# Mutating a minibinder against a STAS domain-containing protein

The target is a STAS domain-containing protein from Oceanispirochaeta.

Target sequence: MPPKKQEVLELSGNLDIRQAEDLHETLKKLSSGKTNIVLDFSKAEDIDFAIVQLLFSFKKSLADQKRKLIFKDVNEKVESKIILCDFKSLLQEN

Starting binder sequence: MIEEIEEAAEKFMENSDDDDSAEELAEKLIELIEEATKEKKFTQEELRFFFYIVMYLFKRFAKNKKMRKKLKKLRKLLFQRLQELFNLRFN

A model of the two together, with the target as the first chain:
């Protein structure tokens, strides 16, 4: 079975600073790979500023490798907080 | 220093209706948190509290360019401390 050139990470629940270390560990493993990354927000309910900034840092790391971070199924609450933080570019394709 | 920040946050919440008072109190609060970022010993709960304050201020001053610039700087400092304390770098 030929692999897709994308890896998908499903995010769920309330994404806040308390999950930052576990999330970082997962993102770091994905950063060491070669694929574009899809963040699936279909089960995510909320996000805080610490996690938004962590994801932005991850996006920059992938961009340095010519890899893309793709946001899928972001709900209105999560999107509004990302925009509030002035991180609208996080949701935009490079 | 945490007690000072708690008191300043309470004072801001009590007096946020008047734009001039809110801006003055917020600038004091930002200064206190910025000074706190120079210390390298924070609990996760303290950082969570600081990020909550910054989010609240972003909402309150959404249309104030000067305040948003200060808040973006503070947010970056807080994230830098979070990265240092919990080793959240990708490089």
């Amino acid at each position: 079975m030929p692999p897709k050139k994308q890896e998908v990470l499903e995010l769920s629940g309330n994404l806040d600073i308390r999950q930052a270390e576990d999330l970082h560990e997962t993102l770091k493993k994905l950063s060491s790979g070669k694929t574009n990354i899809v963040l699936d927000f279909s089960k995510a309910e909320d996000i805080d500023f610490a996690i938004v900034q962590l994801l932005f840092s991850f996006k920059k790391s992938l961009a340095d490798q010519k890899r893309k971070l793709i946001f899928k199924d972001v709900n209105e609450k999560v999107e509004s907080k990302i925009i509030l933080c002035d991180f609208k570019s996080l949701l935009q394709e490079n | 220093m945490i007690e000072e920040i708690e008191e300043a946050a309470e004072k801001f919440m009590e007096n946020s209706d008047d734009d001039d008072s809110a801006e003055e109190l917020a600038e004091k609060l930002i200064e206190l948190i910025e000074e706190a970022t120079k210390e390298k010993k924070f609990t996760q709960e303290e950082l969570r509290f600081f990020f909550y304050i910054v989010m609240y201020l972003f909402k309150r001053f959404a249309k104030n360019k000067k305040m948003r610039k200060k808040l973006k700087k503070l947010r970056k400092l807080l994230f830098q401390r979070l990265q240092e304390l919990f080793n959240l770098r990708f490089n």

All structures, and all judgments of whether a mutation strengthens, weakens or preserves binding, are computed rather than measured.

## R68V and Q83L

R68V with Q83L vs. the starting binder: predicted weaker. On binder helix 4, R68 forms a salt bridge with target D86 that valine cannot make, while Q83 only grazes target S57. Neither replacement keeps a steady contact, and the lost bridge is the likelier cost. The starting binder remains the working design.

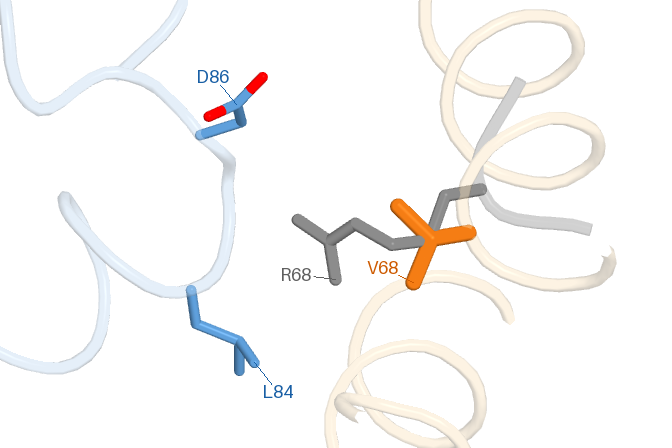
R68V beside target L84 and D86, with the old side chain gray, the new one orange and target residues blue. Dashes in these pictures mark polar contacts in a single prediction; a bond that most other predictions lack is treated as absent in the text.

## K59Q, L88D and F90S

The K59Q, L88D and F90S candidate's predicted affinity, compared with that of the working design, is far lower. In the binder's terminal loop, L88 rests against target A20, E21 and H24, and F90 nestles among target H24, L27, K28, L54, S57, F58 and S61. Binder K59, on helix 3, merely brushes target L84. The candidate cannot be placed reliably, plausibly because small polar groups cannot replace the loop's hydrophobic packing.

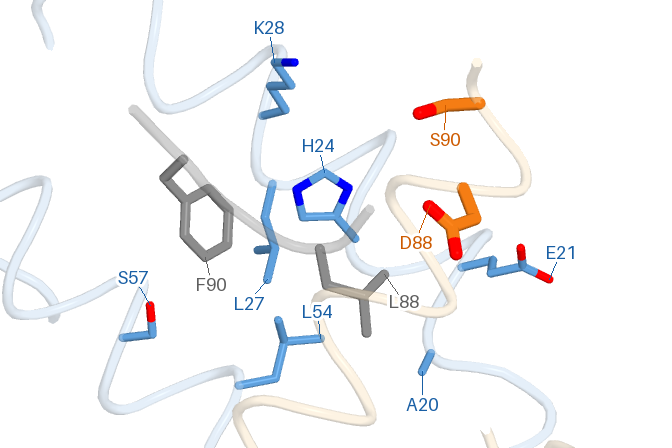
F90S and L88D, laid onto the working design's pose, near target A20, E21, H24, L27 and L54.

## N87L and L88Q

With N87L and L88Q, affinity is expected to decrease sharply. Binder loop residue N87 hardly reaches target H24, so the more probable cause is putting a polar amide in place of L88. The binding arrangement becomes uncertain, and a leucine one position earlier apparently does not compensate.

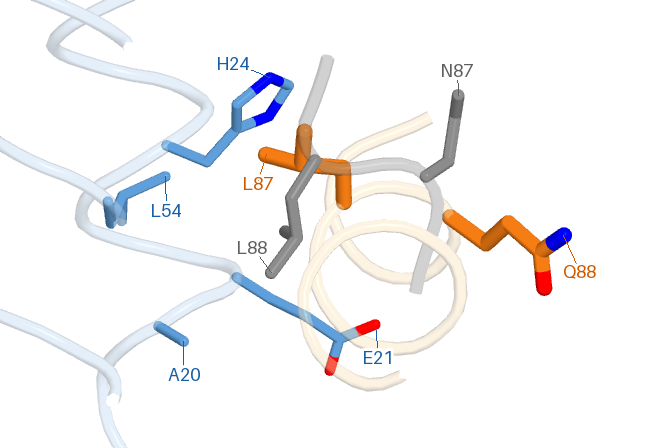
L88Q and N87L, superimposed on the working design's pose, with target A20, E21, H24 and L54.

## R48Q and R75K

R48Q with R75K vs. the working design: weaker in the prediction. Binder R48, on helix 3, touches target I17 and R18. Binder R75, on helix 4, lies against target F49, C85 and F87 and hydrogen-bonds to the C85 backbone. Lysine keeps the charge but lacks arginine's flat, multi-donor head, which may matter here, although no dependable structure confirms it.

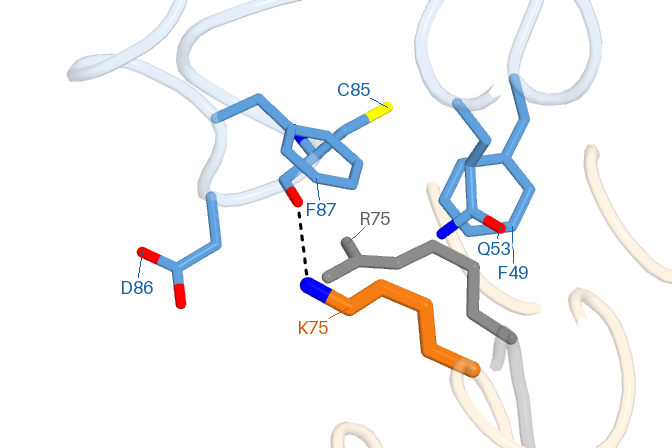
R75K among target F49, Q53, C85, D86 and F87.

## R48Y and L88I

The R48Y and L88I candidate's computed affinity is lower than the working design's. Tyrosine removes a positive charge near target R18 but adds a rigid ring. Isoleucine stays hydrophobic but branches nearer the backbone, and may fit target A20, E21 and H24 less well. With the placement uncertain, neither mutation can be singled out.

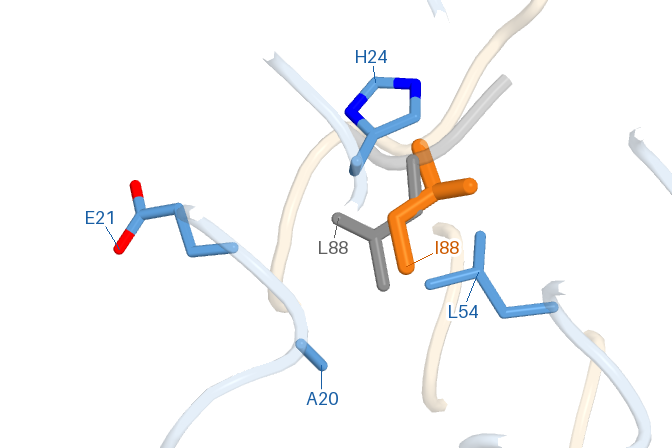
L88I beside target A20, E21, H24 and L54.

## L82P and L88Q

In the event of L82P and L88Q, affinity is predicted to fall steeply. Binder L82 contacts target I17 from helix 4, which proline could distort, and glutamine again removes the loop's leucine. Either could explain why no convincing complex emerges.

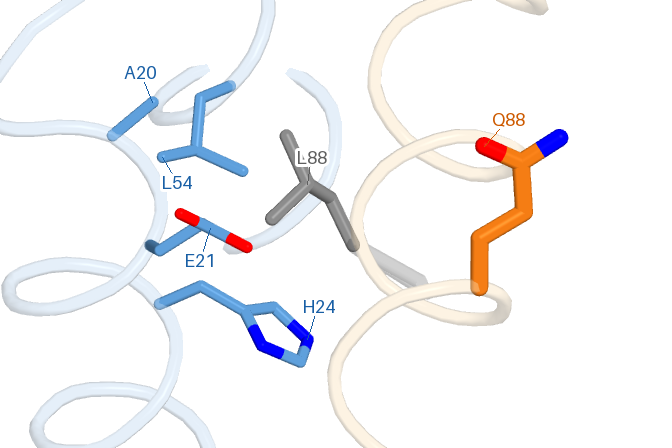
L88Q, overlaid on the working design's pose, with target A20, E21, H24 and L54.

## F58M and F90L

F58M with F90L vs. the working design: modelled as weaker. Binder F58, on helix 3, meets target F49 and L84, while binder F90 occupies the site around target L27 and L54. Both replacements are hydrophobic, suggesting that ring size or shape matters in at least one place, but their contacts are unresolved.

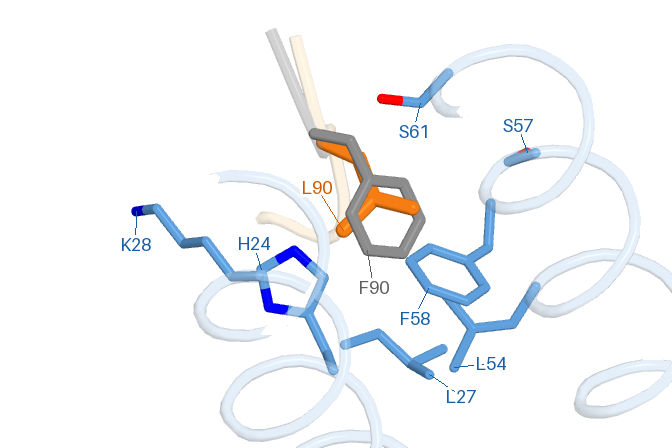
F90L among target H24, L27, K28, L54, S57, F58 and S61.

## F86N and F90L

Compared with the working design, the F86N and F90L candidate has far lower predicted affinity. Binder F86, on helix 4, leans against target E21, and asparagine offers much less surface. Shrinking both F86 and F90 may loosen this whole end of the binder, though the candidate's placement is too doubtful to tell.

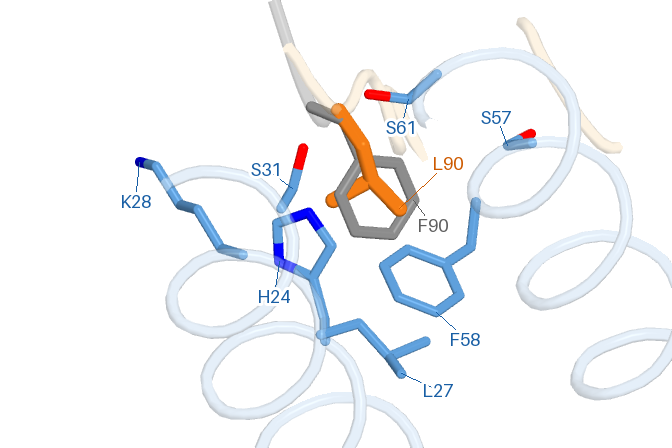
F90L with target H24, L27, K28, S31, S57, F58 and S61.

## R48Q and K59Y

With R48Q and K59Y, affinity is expected to stay about level. Binder Q48 still touches target I17 and trades a like-charge approach to target R18 for a hydrogen bond, while binder Y59 settles against target L84. These attractive contacts bring no clear gain, so the working design is unchanged. The apparent tolerance of R48Q hints that R75K caused the earlier loss.

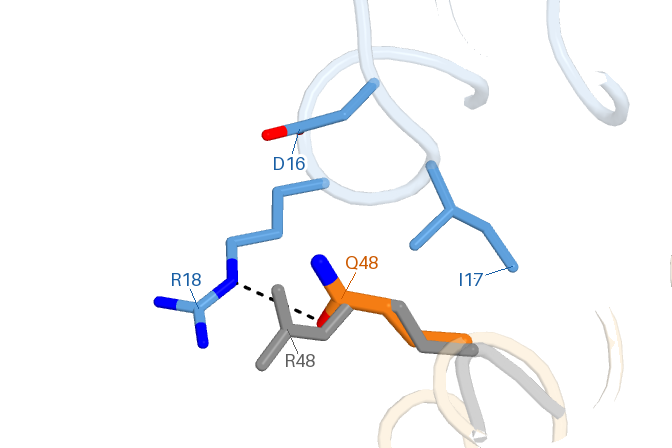
R48Q beside target D16, I17 and R18.

## F51Y, M55E and L82E

F51Y, M55E and L82E vs. the working design: predicted stronger. On binder helix 3, Y51 keeps the ring's contacts with target F49 and A50, gives up I17, and adds a hydrogen bond to Q53. Binder E55 touches target F49 as methionine does, but also hydrogen-bonds to its backbone and forms a salt bridge with target K81.

Binder E82 retains target I17 and reaches A50. The new polar pairings plausibly drive the gain, though no mutation is tested alone. All three enter the working design.

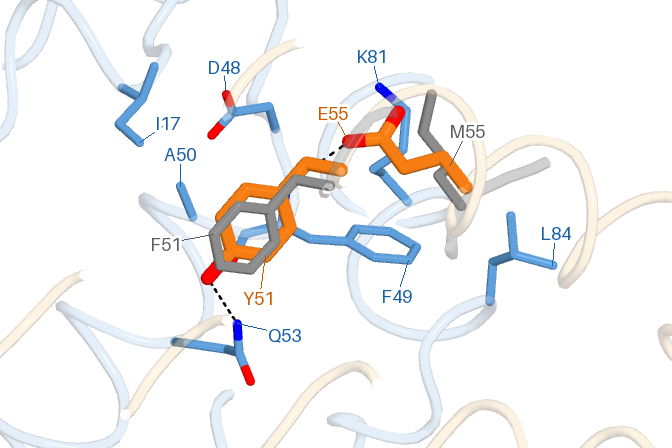
F51Y and M55E near target F49, A50, Q53 and K81.

## E82S, F86V and F90M

The E82S, F86V and F90M candidate's modelled affinity is far below that of the new working design. The mutations shorten binder side chains facing target I17, A50 and E21, and remove the ring beside target L27 and L54. Lost packing is a reasonable inference, but there is no trustworthy complex to inspect.

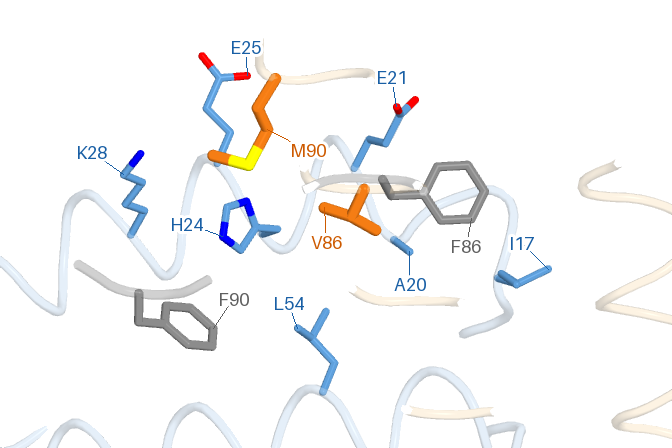
F90M and F86V, laid onto the working design's pose, near target I17, E21, H24, K28 and L54.

## E55L, L88W and F90Y

In the event of E55L, L88W and F90Y, affinity is predicted to drop greatly. Leucine cannot keep binder E55's salt bridge to target K81. In the binder loop, tryptophan may be too bulky beside target A20 and H24, and tyrosine brings a hydroxyl into a largely hydrophobic site. How this candidate would sit is unclear, and it is discarded.

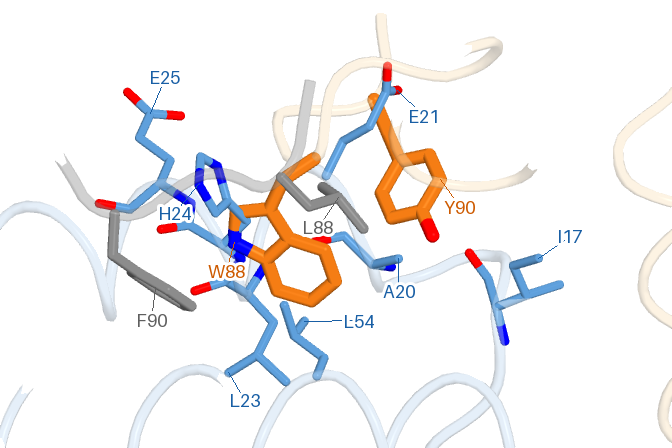
F90Y and L88W, superimposed on the working design's pose, near target A20, E21, H24 and L54.

## Y51F and L88E

Y51F with L88E vs. the working design: computed to be far weaker. Binder position 51 loses the hydroxyl that bonds to target Q53, but the starting design docks with phenylalanine there, whereas this candidate finds no reliable position. Suspicion therefore falls on L88E, which puts a charge where leucine meets target A20, H24 and L54.

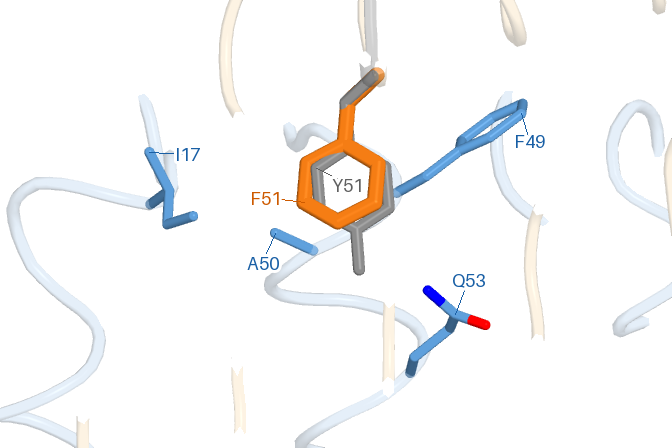
Y51F, overlaid on the working design's pose, with target I17, F49, A50 and Q53.

## M13E and E82V

The M13E and E82V candidate's predicted affinity, compared with that of the working design, is higher. Binder position 13, on helix 1, has no steady target contact before or after. Binder V82 keeps target I17 but not A50, and may suit that nonpolar neighbor better than a carboxylate does. Yet other contacts disappear, including binder Y51's hydrogen bond to target Q53, so contacts alone do not explain the gain. Both mutations are carried forward.

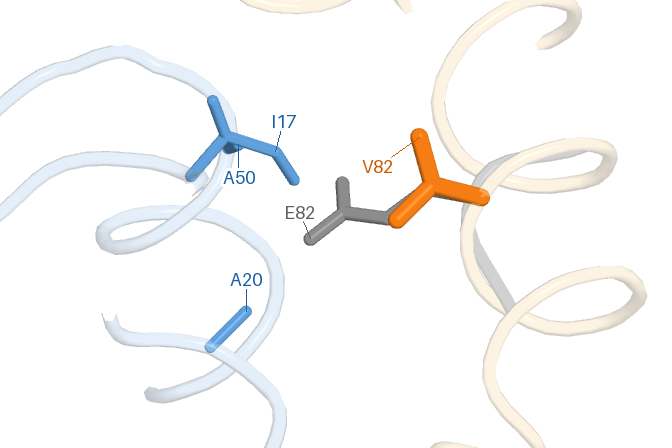
E82V beside target I17, A20 and A50.

## V54L and K72I

With V54L and K72I, affinity is expected to increase. On binder helix 3, L54 presents a larger hydrophobic side chain to the same partner, target F49. On helix 4, I72 still touches target D86 but gives up lysine's salt bridge. Meanwhile, binder R75 leaves target F49 and hydrogen-bonds to Q53, and binder E55 loses its bond to the F49 backbone. Better packing may outweigh the losses, but the credit cannot be divided. Both mutations are kept.

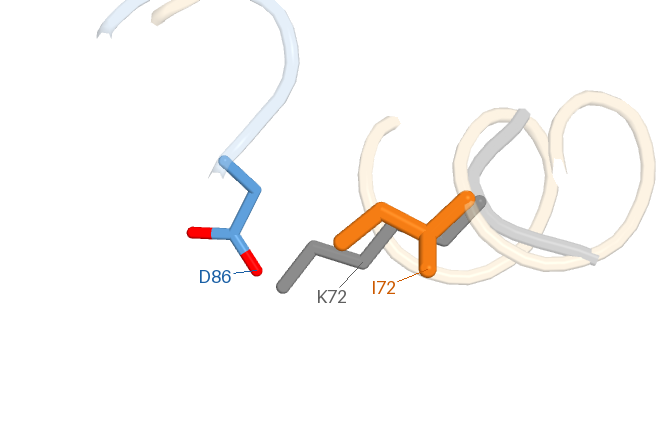
K72I beside target D86.

## K40M and Q44E

K40M with Q44E vs. the working design: predicted roughly equivalent. Binder position 40, in a loop, makes no lasting target contact with either side chain. On helix 3, Q44 skims target I17, R18 and E21, whereas E44 rests against R18 without forming a salt bridge. This edge of the interface seems to contribute little, and neither mutation is adopted.

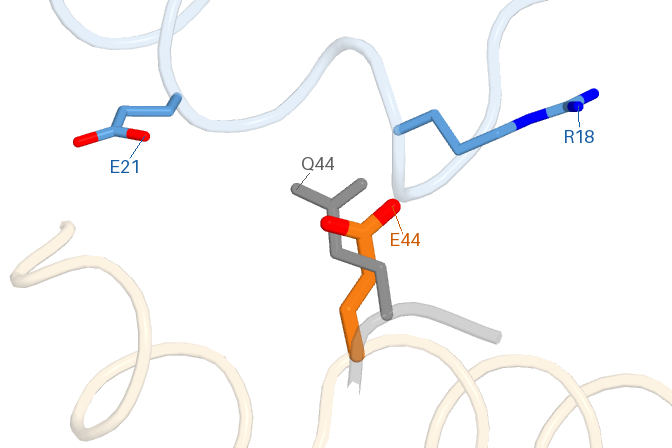
Q44E beside target R18 and E21.

## M13E, F51Y, V54L, M55E, K72I and L82V together

The best design carries these six mutations relative to the start. It is predicted to bind far more strongly, with a confidently modelled interface.

Final binder sequence: MIEEIEEAAEKFEENSDDDDSAEELAEKLIELIEEATKEKKFTQEELRFFYYILEYLFKRFAKNKKMRKKLIKLRKLLFQRVQELFNLRFN

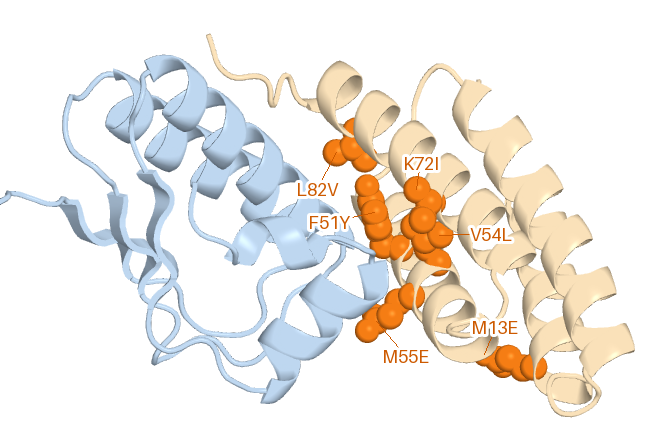
The whole final complex, with the target pale blue, the binder pale orange and side chains that differ from the start as orange spheres.

## What this target wants from a binder

The predictions favor keeping L88 and F90 in the binder's terminal loop, with leucine against target A20, E21 and H24, and phenylalanine in the site lined by target L27, L54 and F58. Every candidate altering either fares worse, even with conservative replacements, although each also carries another mutation.

Around target F49, they favor a binder helix 3 with aromatic Y51 and F58, aliphatic L54, and an acidic E55 that pairs with target K81. On binder helix 4, they favor R68 for its salt bridge to target D86, R75 for hydrogen bonds to target Q53 and the C85 backbone, and nonpolar I72, V82 and F86 against target D86, I17 and E21, respectively. Binder positions 44, 48 and 59 appear more tolerant.

The changes to avoid, on these predictions, are polar, charged or reshaped side chains at binder positions 88 and 90, loss of R68 or R75, loss of the rings at 58 and 86, and probably proline within helix 4.